Supplementary Note: Sequence replacements in a nanobody directed at a DUF1722 domain-containing protein

The target was a DUF1722 domain-containing protein from Fictibacillus, possibly one domain of the full protein, and the binder was a 116-residue nanobody. Residues of both chains are numbered sequentially along the sequences shown.

Target sequence: MKKQAQQLWTIQKYNVMAKGYAHYKEVQGLLREASAEEDFAAVIEKIQYFEQLKYEKKAVINTLEHIWGYFKKQAEVEEKEAFFAALEEYRKNGDDFSSKPPAAPVSALHKLLEKYPSSYLEKSAFLKENLADDKLLCQP

Starting binder sequence, the first baseline: EVQLVESGGGLVQAGGSLRLSCAASGSISGIGVMGWYRQAPGKQRVVVASITSFGYAFYSNSVKGRFTISRDNAKNTVYLQMNSLKPEDTAVYYCWLLEISKKSYWGQGTQVTVSS

Folding the sequences together gives this model.
């Protein structure tokens, strides 16, 4: 179960972080200490439990800023301004809890990922879900 | 306290099938992993299969494709359908429940004997 737990964590890490930073830290700690099959079963159960939670605005903002950090040295001034404008609109007007992440700041991160590719970030369901939807719309 | 009661063990011919059941009773709160371990004479207790409360199933390589784990969350019951049984499957089968960040619980065990 170790491979399955690690693969699921790579996919779901930013979704879990966006639902609560404490949840992210809990799974990270469980994975660090895991050694037996039951330990990895517990990790998978915990990730799946946190996947069912709503996104929390403060945690989403923290997650968006964390992902932005991958681009901050490469991004142009206009790209930085666009991202933080979308982030501030979400901070001001976004719901405290939501079933989906905010479209505008996530879309801004998608554009950055297209221009500045990262194989790690491309695996993330938090970003990939919106990217997959865009690709479906563009396919014949 | 949680109690686990296994049923469905017994003697069966090689190539036969058995279905194990395990009901959890007592003060069960929250989500837990349920599963089955087995212990052959003179050997260590090893995992057979486990299932998360969301239906994610894991199987040991020795039983994959022959055994199917399932659970009924409303009844707090886990099942093990064992097909194409081999003499090597002869063991005491233990029900297991793991609470998230809490204690493991074990059943008393049920004997499965597969004759050639």
């Amino acid at each position: 179960m170790k491979k399955q737990a690690q693969q699921l964590w790579t996919i779901q890490k930013y979704n879990v972080m966006a639902k609560g930073y404490a949840h992210y830290k809990e799974v990270q700690g469980l994975l660090r200490e895991a050694s037996a099959e039951e330990d990895f079963a517990a990790v998978i159960e915990k990730i799946q439990y946190f996947e069912q939670l709503k996104y929390e605005k403060k945690a989403v903002i923290n997650t968006l800023e964390h992902i932005w950090g991958y681009f901050k040295k490469q991004a142009e001034v206009e790209e930085k301004e666009a991202f933080f404008a979308a982030l501030e609109e979400y901070r001001k007007n976004g719901d405290d809890f939501s079933s989906k992440p905010p479209a505008a700041p996530v879309s801004a991160l998608h554009k950055l990922l297209e221009k500045y590719p990262s194989s790690y970030l491309e695996k993330s369901a938090f970003l990939k879900e919106n990217l997959a939807d865009d690709k479906l719309l563009c396919q014949p | 306290e949680v109690q686990l009661v296994e049923s469905g063990g017994g003697l069966v011919q090689a190539g036969g099938s058995l279905r194990l059941s395990c009901a959890a009773s007592g003060s069960i709160s929250g989500i837990g992993v349920m599963g089955w371990y087995r212990q052959a004479p003179g050997k260590q207790r090893v995992v057979v299969a486990s299932i998360t409360s969301f239906g994610y199933a894991f199987y040991s390589n020795s039983v994959k494709g022959r055994f199917t784990i399932s659970r009924d969350n409303a009844k707090n019951t886990v099942y093990l359908q064992m097909n194409s049984l081999k003499p090597e499957d002869t063991a005491v089968y233990y029900c297991w429940l793991l609470e998230i960040s809490k204690k493991s619980y074990w059943g008393q065990g049920t004997q499965v004997t597969v004759s050639s």

All structures and binding effects described here were computed, and none was measured.

1. The first round tested F54Q in CDR2 of the binder. With F54Q, the binder likely ranks far below the baseline. In the starting model, F54 lay against E45, Q48, Y49 and Q52 of the target, a broad contact for one side chain. Q54 could not be placed with any confidence, so its own contacts are unknown. A plausible reason for the predicted loss is that glutamine is polar and lacks the aromatic ring that F54 offered to Y49 and its neighbors. The starting design remained the baseline.

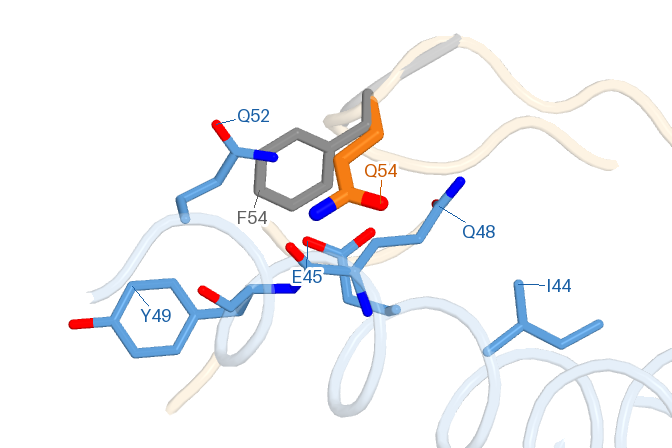
F54Q laid onto the earlier design's pose, with the old side chain in gray, the new one in orange and target residues I44, E45, Q48, Y49 and Q52 in blue. Dashes in these pictures mark polar contacts in a single prediction; the discussion ignores those that don't recur across predictions.

2. The second round combined I31N in CDR1 with I100L in CDR3. Predicted engagement of the target by the I31N + I100L variant intensified. Neither isoleucine had held a steady contact with the target. After the replacements, N31 rested against target Y49, and L100 reached both K46 and Y49. The backbone of binder G32, next to the first replacement, also gained a hydrogen bond to target E45. The new contacts probably account for the gain, but the two replacements were made together and their shares cannot be separated. The double variant became the baseline.

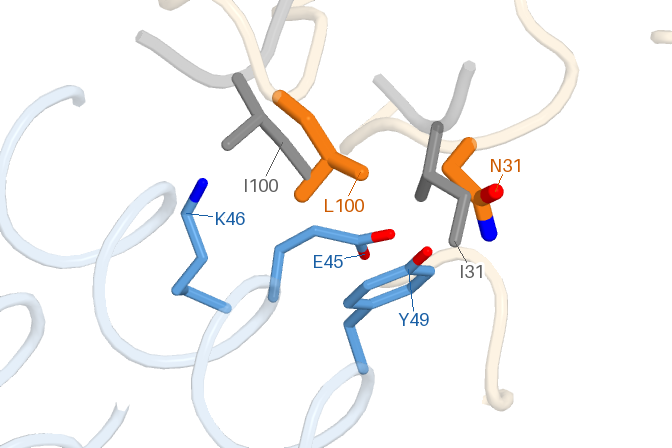
I31N and I100L, shown with target residues E45, K46 and Y49.

3. The third round tested N31I + Y56R, which restored the original isoleucine in CDR1 and placed a charged residue in CDR2. The modeled complex suggests that N31I + Y56R, versus the baseline, loosens binding to the target. In the baseline, N31 touched target Y49, while Y56 lay against Q4 and I44. Neither new side chain had a trustworthy position. Arginine's charge may suit the nonpolar I44 less well than tyrosine's ring did, although the loss of N31 could also have contributed. The baseline was unchanged.

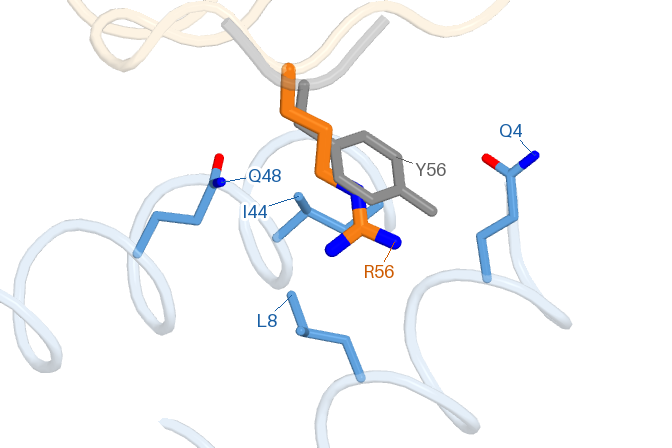
Y56R, shown with target residues Q4, L8, I44 and Q48.

4. The fourth round tested G32H in CDR1 together with T52Y in CDR2. The binder bearing G32H + T52Y is predicted to stick to the target worse than the baseline. G32 had contributed a backbone hydrogen bond to target E45. T52 had contacted I44 and E45 and formed a hydrogen bond to Q48. The model gave no reliable placement for H32 or Y52, so it is not known which of these contacts survived. Both replacements are much larger than the residues they displaced, and crowding is one possible explanation. The baseline again stayed as it was.

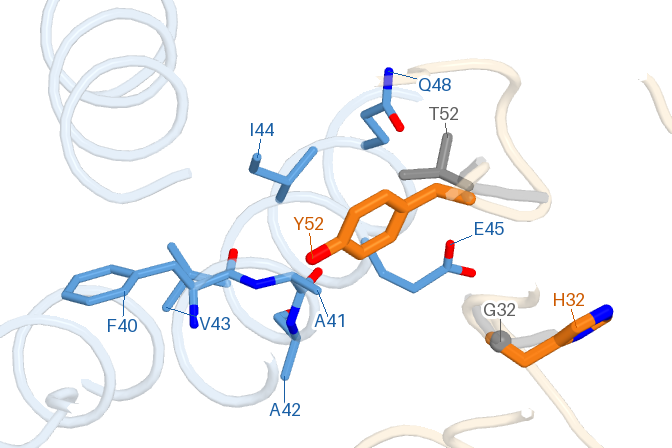
G32H and T52Y laid onto the earlier design's pose, with target residues F40, A41, A42, V43, I44, E45 and Q48.

5. The fifth round made four replacements at once: F58L in CDR2 and L98K, K102I and S104L in CDR3. Applied to the baseline, F58L + L98K + K102I + S104L is predicted to favor binding strongly. L58 kept the contacts of F58 with target M1 and Q4 and added I44. K98 still lay against E38 and A42, as L98 had, and gained a salt bridge with D39. L104 touched E38, where S104 had touched nothing steadily. I102 had no steady contact, but K102 had made only a marginal one, with L30. Framework residues Y37 and V47 also gained contacts, with E38 and with M1 and E37 respectively. Some contacts disappeared: N31 with Y49, Y56 with Q4, and L100 with K46. The new pairing of opposite charges is a likely contributor, but the round does not isolate any one replacement. All four were carried into the new baseline.

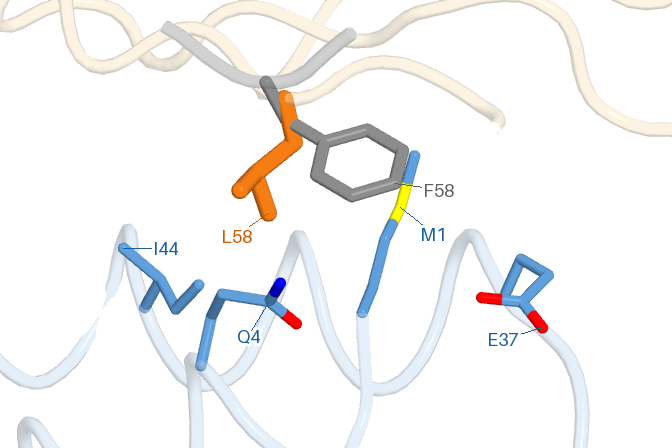
F58L, shown with target residues M1, Q4, E37 and I44.

6. The sixth round tested W96I + K98M, both in CDR3. With W96I + K98M, the binder likely ranks far below the baseline. W96 had lain against target E38, and K98 had contacted E38 and A42 while forming its salt bridge with D39. Neither I96 nor M98 could be positioned with confidence. Methionine carries no charge and cannot form a salt bridge with D39, which may explain part of the drop. Exchanging the large aromatic W96 for isoleucine may explain another part. The baseline was retained.

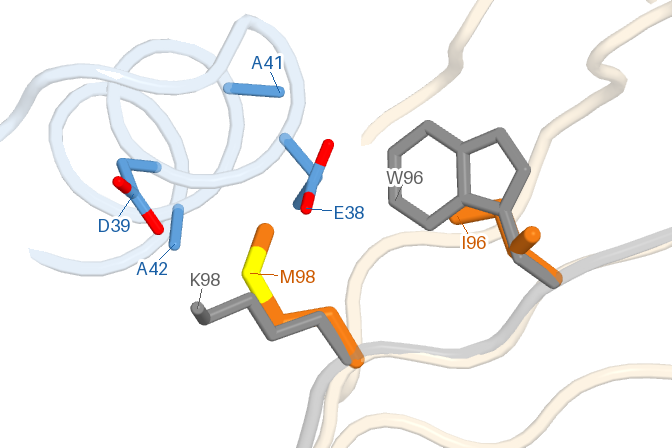
W96I and K98M laid onto the earlier design's pose, with target residues E38, D39, A41 and A42.

7. The seventh round made a single replacement in CDR3, E99T. Predicted engagement of the target by the E99T variant intensified. Neither E99 nor T99 held a steady contact with the target, so any benefit must have been indirect. Elsewhere, V33 gained contact with A42, and L100 contacted K46 both through its side chain and through a backbone hydrogen bond. S101 lost its contact with L30. Removing a negative charge near a target surface that includes E38, D39 and E45 may have eased repulsion, though the contacts do not establish this. The E99T variant became the baseline.

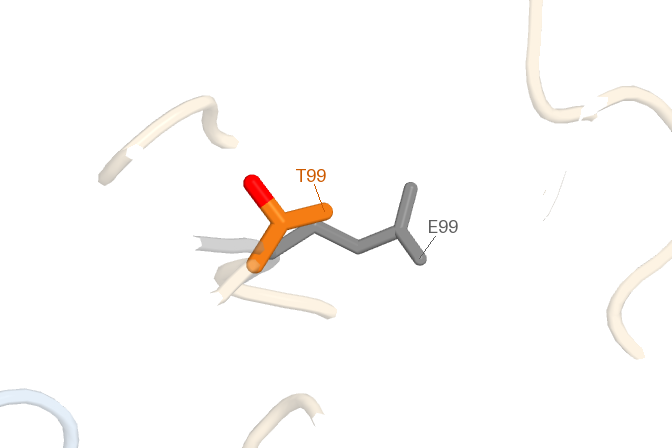
E99T, with no target residue close enough to be drawn.

8. The eighth round tested S53K in CDR2. The modeled complex suggests that S53K, versus the baseline, greatly loosens binding to the target. S53 had held target E45 with two hydrogen bonds, one from its backbone and one from its side chain. K53 kept only the backbone bond. V33 gained a backbone hydrogen bond to E45, and K98 gained contact with D39, yet the prediction still fell sharply. Lysine might have been expected to pair with the acidic E45, but no salt bridge appeared. The longer side chain may simply fit poorly where serine had been, though the contacts alone do not explain so large a drop. The baseline did not change.

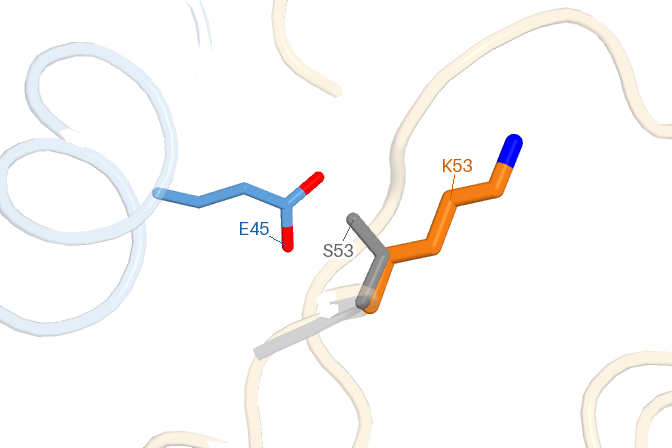
S53K, shown with target residue E45.

9. The ninth round combined K98L and L104Q in CDR3. The binder bearing K98L + L104Q is predicted to stick to the target far worse than the baseline. L98 contacted E38, A41 and A42 but lost the salt bridge with D39. Q104 still touched E38 and added a hydrogen bond to it. Y56 and L100 also gained contacts, with Q48 and E45 respectively. On the other side of the ledger, V33 lost A42, Y37 lost its hydrogen bond to E38, and S50 lost M1. The absence of lysine's charge opposite D39 is the likeliest single reason, although L104Q may have contributed. The baseline was kept.

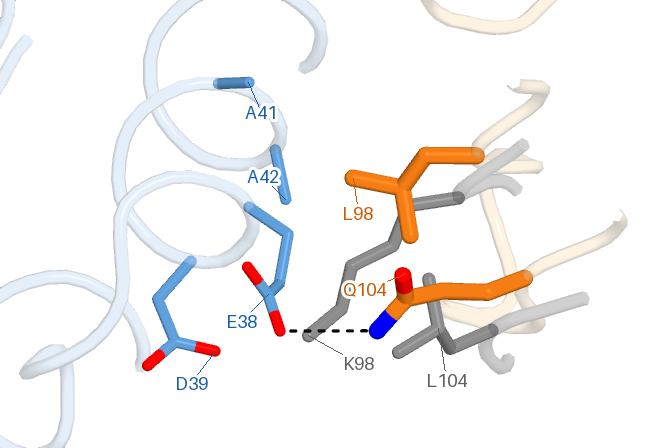
K98L and L104Q, shown with target residues E38, D39, A41 and A42.

10. The tenth round tested S50N in CDR2 with K98Q in CDR3. Applied to the baseline, S50N + K98Q is predicted to disfavor binding strongly. N50 preserved the contact of S50 with target M1. Q98 made only marginal contact with E38 and A42 and had no salt bridge with D39. V33 also lost A42, and L104 lost E38. Glutamine is polar but uncharged, so the missing charge pairing again offers a reasonable explanation, with some effect of S50N not excluded. The baseline stood.

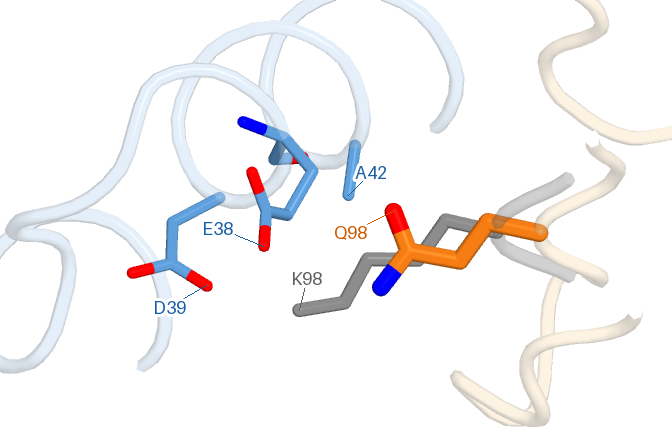
K98Q, shown with target residues E38, D39 and A42.

11. The eleventh round tested K98L + L104S in CDR3. With K98L + L104S, the binder likely ranks far below the baseline. L98 retained A42 but lost E38 and the salt bridge with D39. S104 had no steady contact, whereas L104 had rested against E38. The G32 backbone hydrogen bond to E45 also vanished, as did the contacts of V33 with A42 and S50 with M1. Losing lysine's charge and leucine's bulk together may have weakened this side of the interface, but their separate effects remain unknown. The baseline was unaltered.

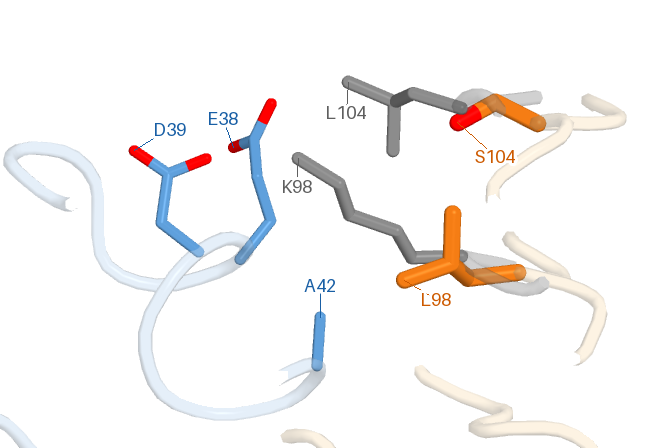
K98L and L104S, shown with target residues E38, D39 and A42.

12. The twelfth round paired N31A in CDR1 with F54Y in CDR2. Predicted engagement of the target by the N31A + F54Y variant persisted almost unchanged. N31 had made only marginal contact with E45 and Y49 in this baseline, and A31 kept a trace of the contact with E45. Y54 still lay against Q48, Y49 and Q52, though it no longer contacted E45. The G32 backbone hydrogen bond to E45 was also lost. Tyrosine's retained aromatic ring probably helped to preserve the prediction. With no clear gain, the variant was not carried forward.

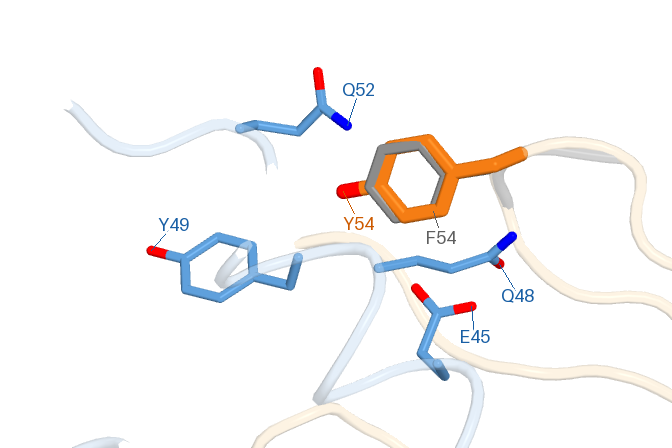
F54Y, shown with target residues E45, Q48, Y49 and Q52.

13. The thirteenth round tested K98N + I102W in CDR3. The modeled complex suggests that K98N + I102W, versus the baseline, greatly loosens binding to the target. N98 formed a hydrogen bond to the backbone of E38 and kept A42, but the salt bridge with D39 was gone. W102 touched L30, D39, A42 and V43, whereas I102 had touched only L30. The wider contact of tryptophan therefore did not rescue the prediction. Asparagine is shorter than lysine and uncharged, which may be the main cause, but a harmful effect of the bulky W102 cannot be ruled out. The baseline remained in place.

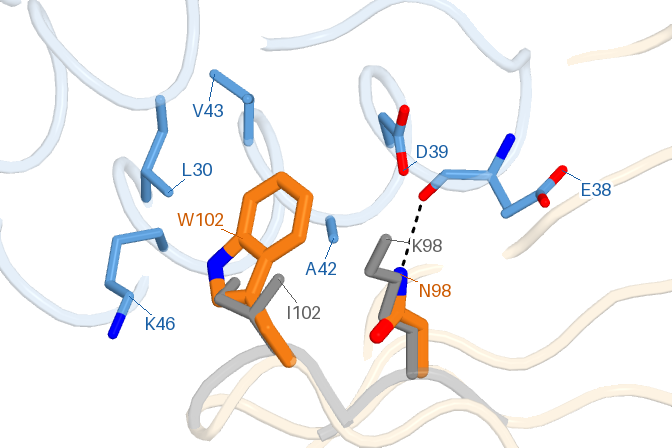
K98N and I102W, shown with target residues L30, E38, D39, A42, V43 and K46.

14. The fourteenth round tested F54Y alone. The binder bearing F54Y is predicted to stick to the target about as well as the baseline. Y54 kept the contacts of F54 with Q48, Y49 and Q52 and lost only the one with E45. The two side chains share an aromatic ring and are similar in size, which likely explains the near-equivalence. The baseline, with F54, was kept.

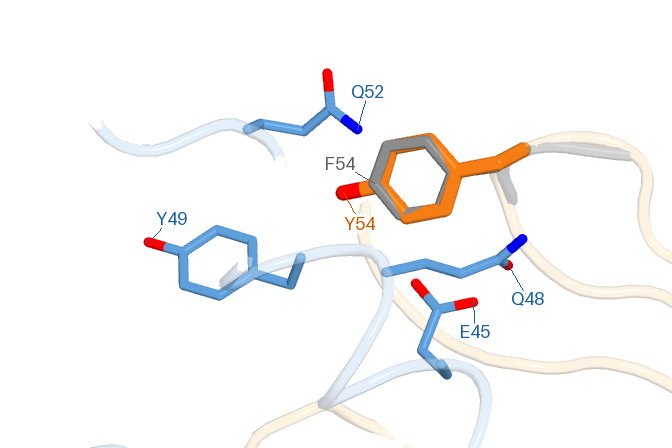
F54Y, shown with target residues E45, Q48, Y49 and Q52.

15. The fifteenth round tested L58R in CDR2. Applied to the baseline, L58R is predicted to disfavor binding strongly. R58 still touched target M1 and Q4, as L58 had, but S50 lost its contact with M1. The list of contacts changed little, so it explains the size of the drop only in part. A charged side chain is probably a poorer partner than leucine for the nonpolar M1. The baseline was not replaced.

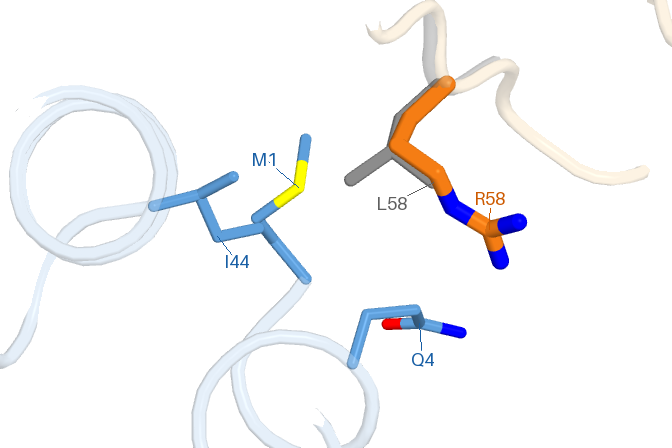
L58R, shown with target residues M1, Q4 and I44.

The best design overall was therefore the E99T variant from round 7. It differs from the starting binder by I31N, F58L, L98K, E99T, I100L, K102I and S104L, and it is predicted to bind far better than that start.

Final binder sequence: EVQLVESGGGLVQAGGSLRLSCAASGSISGNGVMGWYRQAPGKQRVVVASITSFGYALYSNSVKGRFTISRDNAKNTVYLQMNSLKPEDTAVYYCWLKTLSIKLYWGQGTQVTVSS

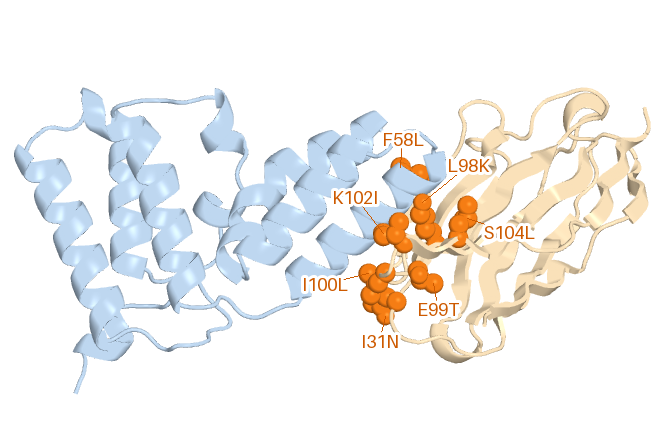
The whole final complex, with the target in pale blue, the binder in pale orange and the side chains that differ from the start as orange spheres.

Taken together, the predictions favor a binder that meets this target with aromatic and nonpolar side chains around a few well-placed polar contacts. Position 54 has the clearest requirement: an aromatic residue facing Q48, Y49 and Q52. Phenylalanine and tyrosine scored alike there, whereas glutamine was far worse. At position 58, near M1 and Q4, a nonpolar residue is favored and arginine is not. Position 53 favors the small serine, which bonds to E45, over lysine.

In CDR3, lysine at position 98 is favored for its contacts with E38 and A42 and its salt bridge with D39. Methionine, leucine, glutamine and asparagine all accompanied large predicted losses, but always alongside a second replacement, so the case is strong without being isolated. Leucine at 104 and tryptophan at 96, both against E38, also appear worth keeping, with the same reservation. At position 99, which touches nothing on the target, threonine is favored over glutamate, and that comparison was made alone.

Glycine at 32, threonine at 52 and tyrosine at 56 belong to the favored interface, but their replacements were tested only in combination. The predictions advise against bulky residues at 32 and 52 and against arginine at 56, though less firmly. Position 31 seems tolerant in the final setting, since alanine there, combined with the near-neutral F54Y, made little difference. More broadly, added contacts did not guarantee a better prediction: a wider tryptophan contact at 102 and a new hydrogen bond at 104 each came with a large loss when K98 was also replaced.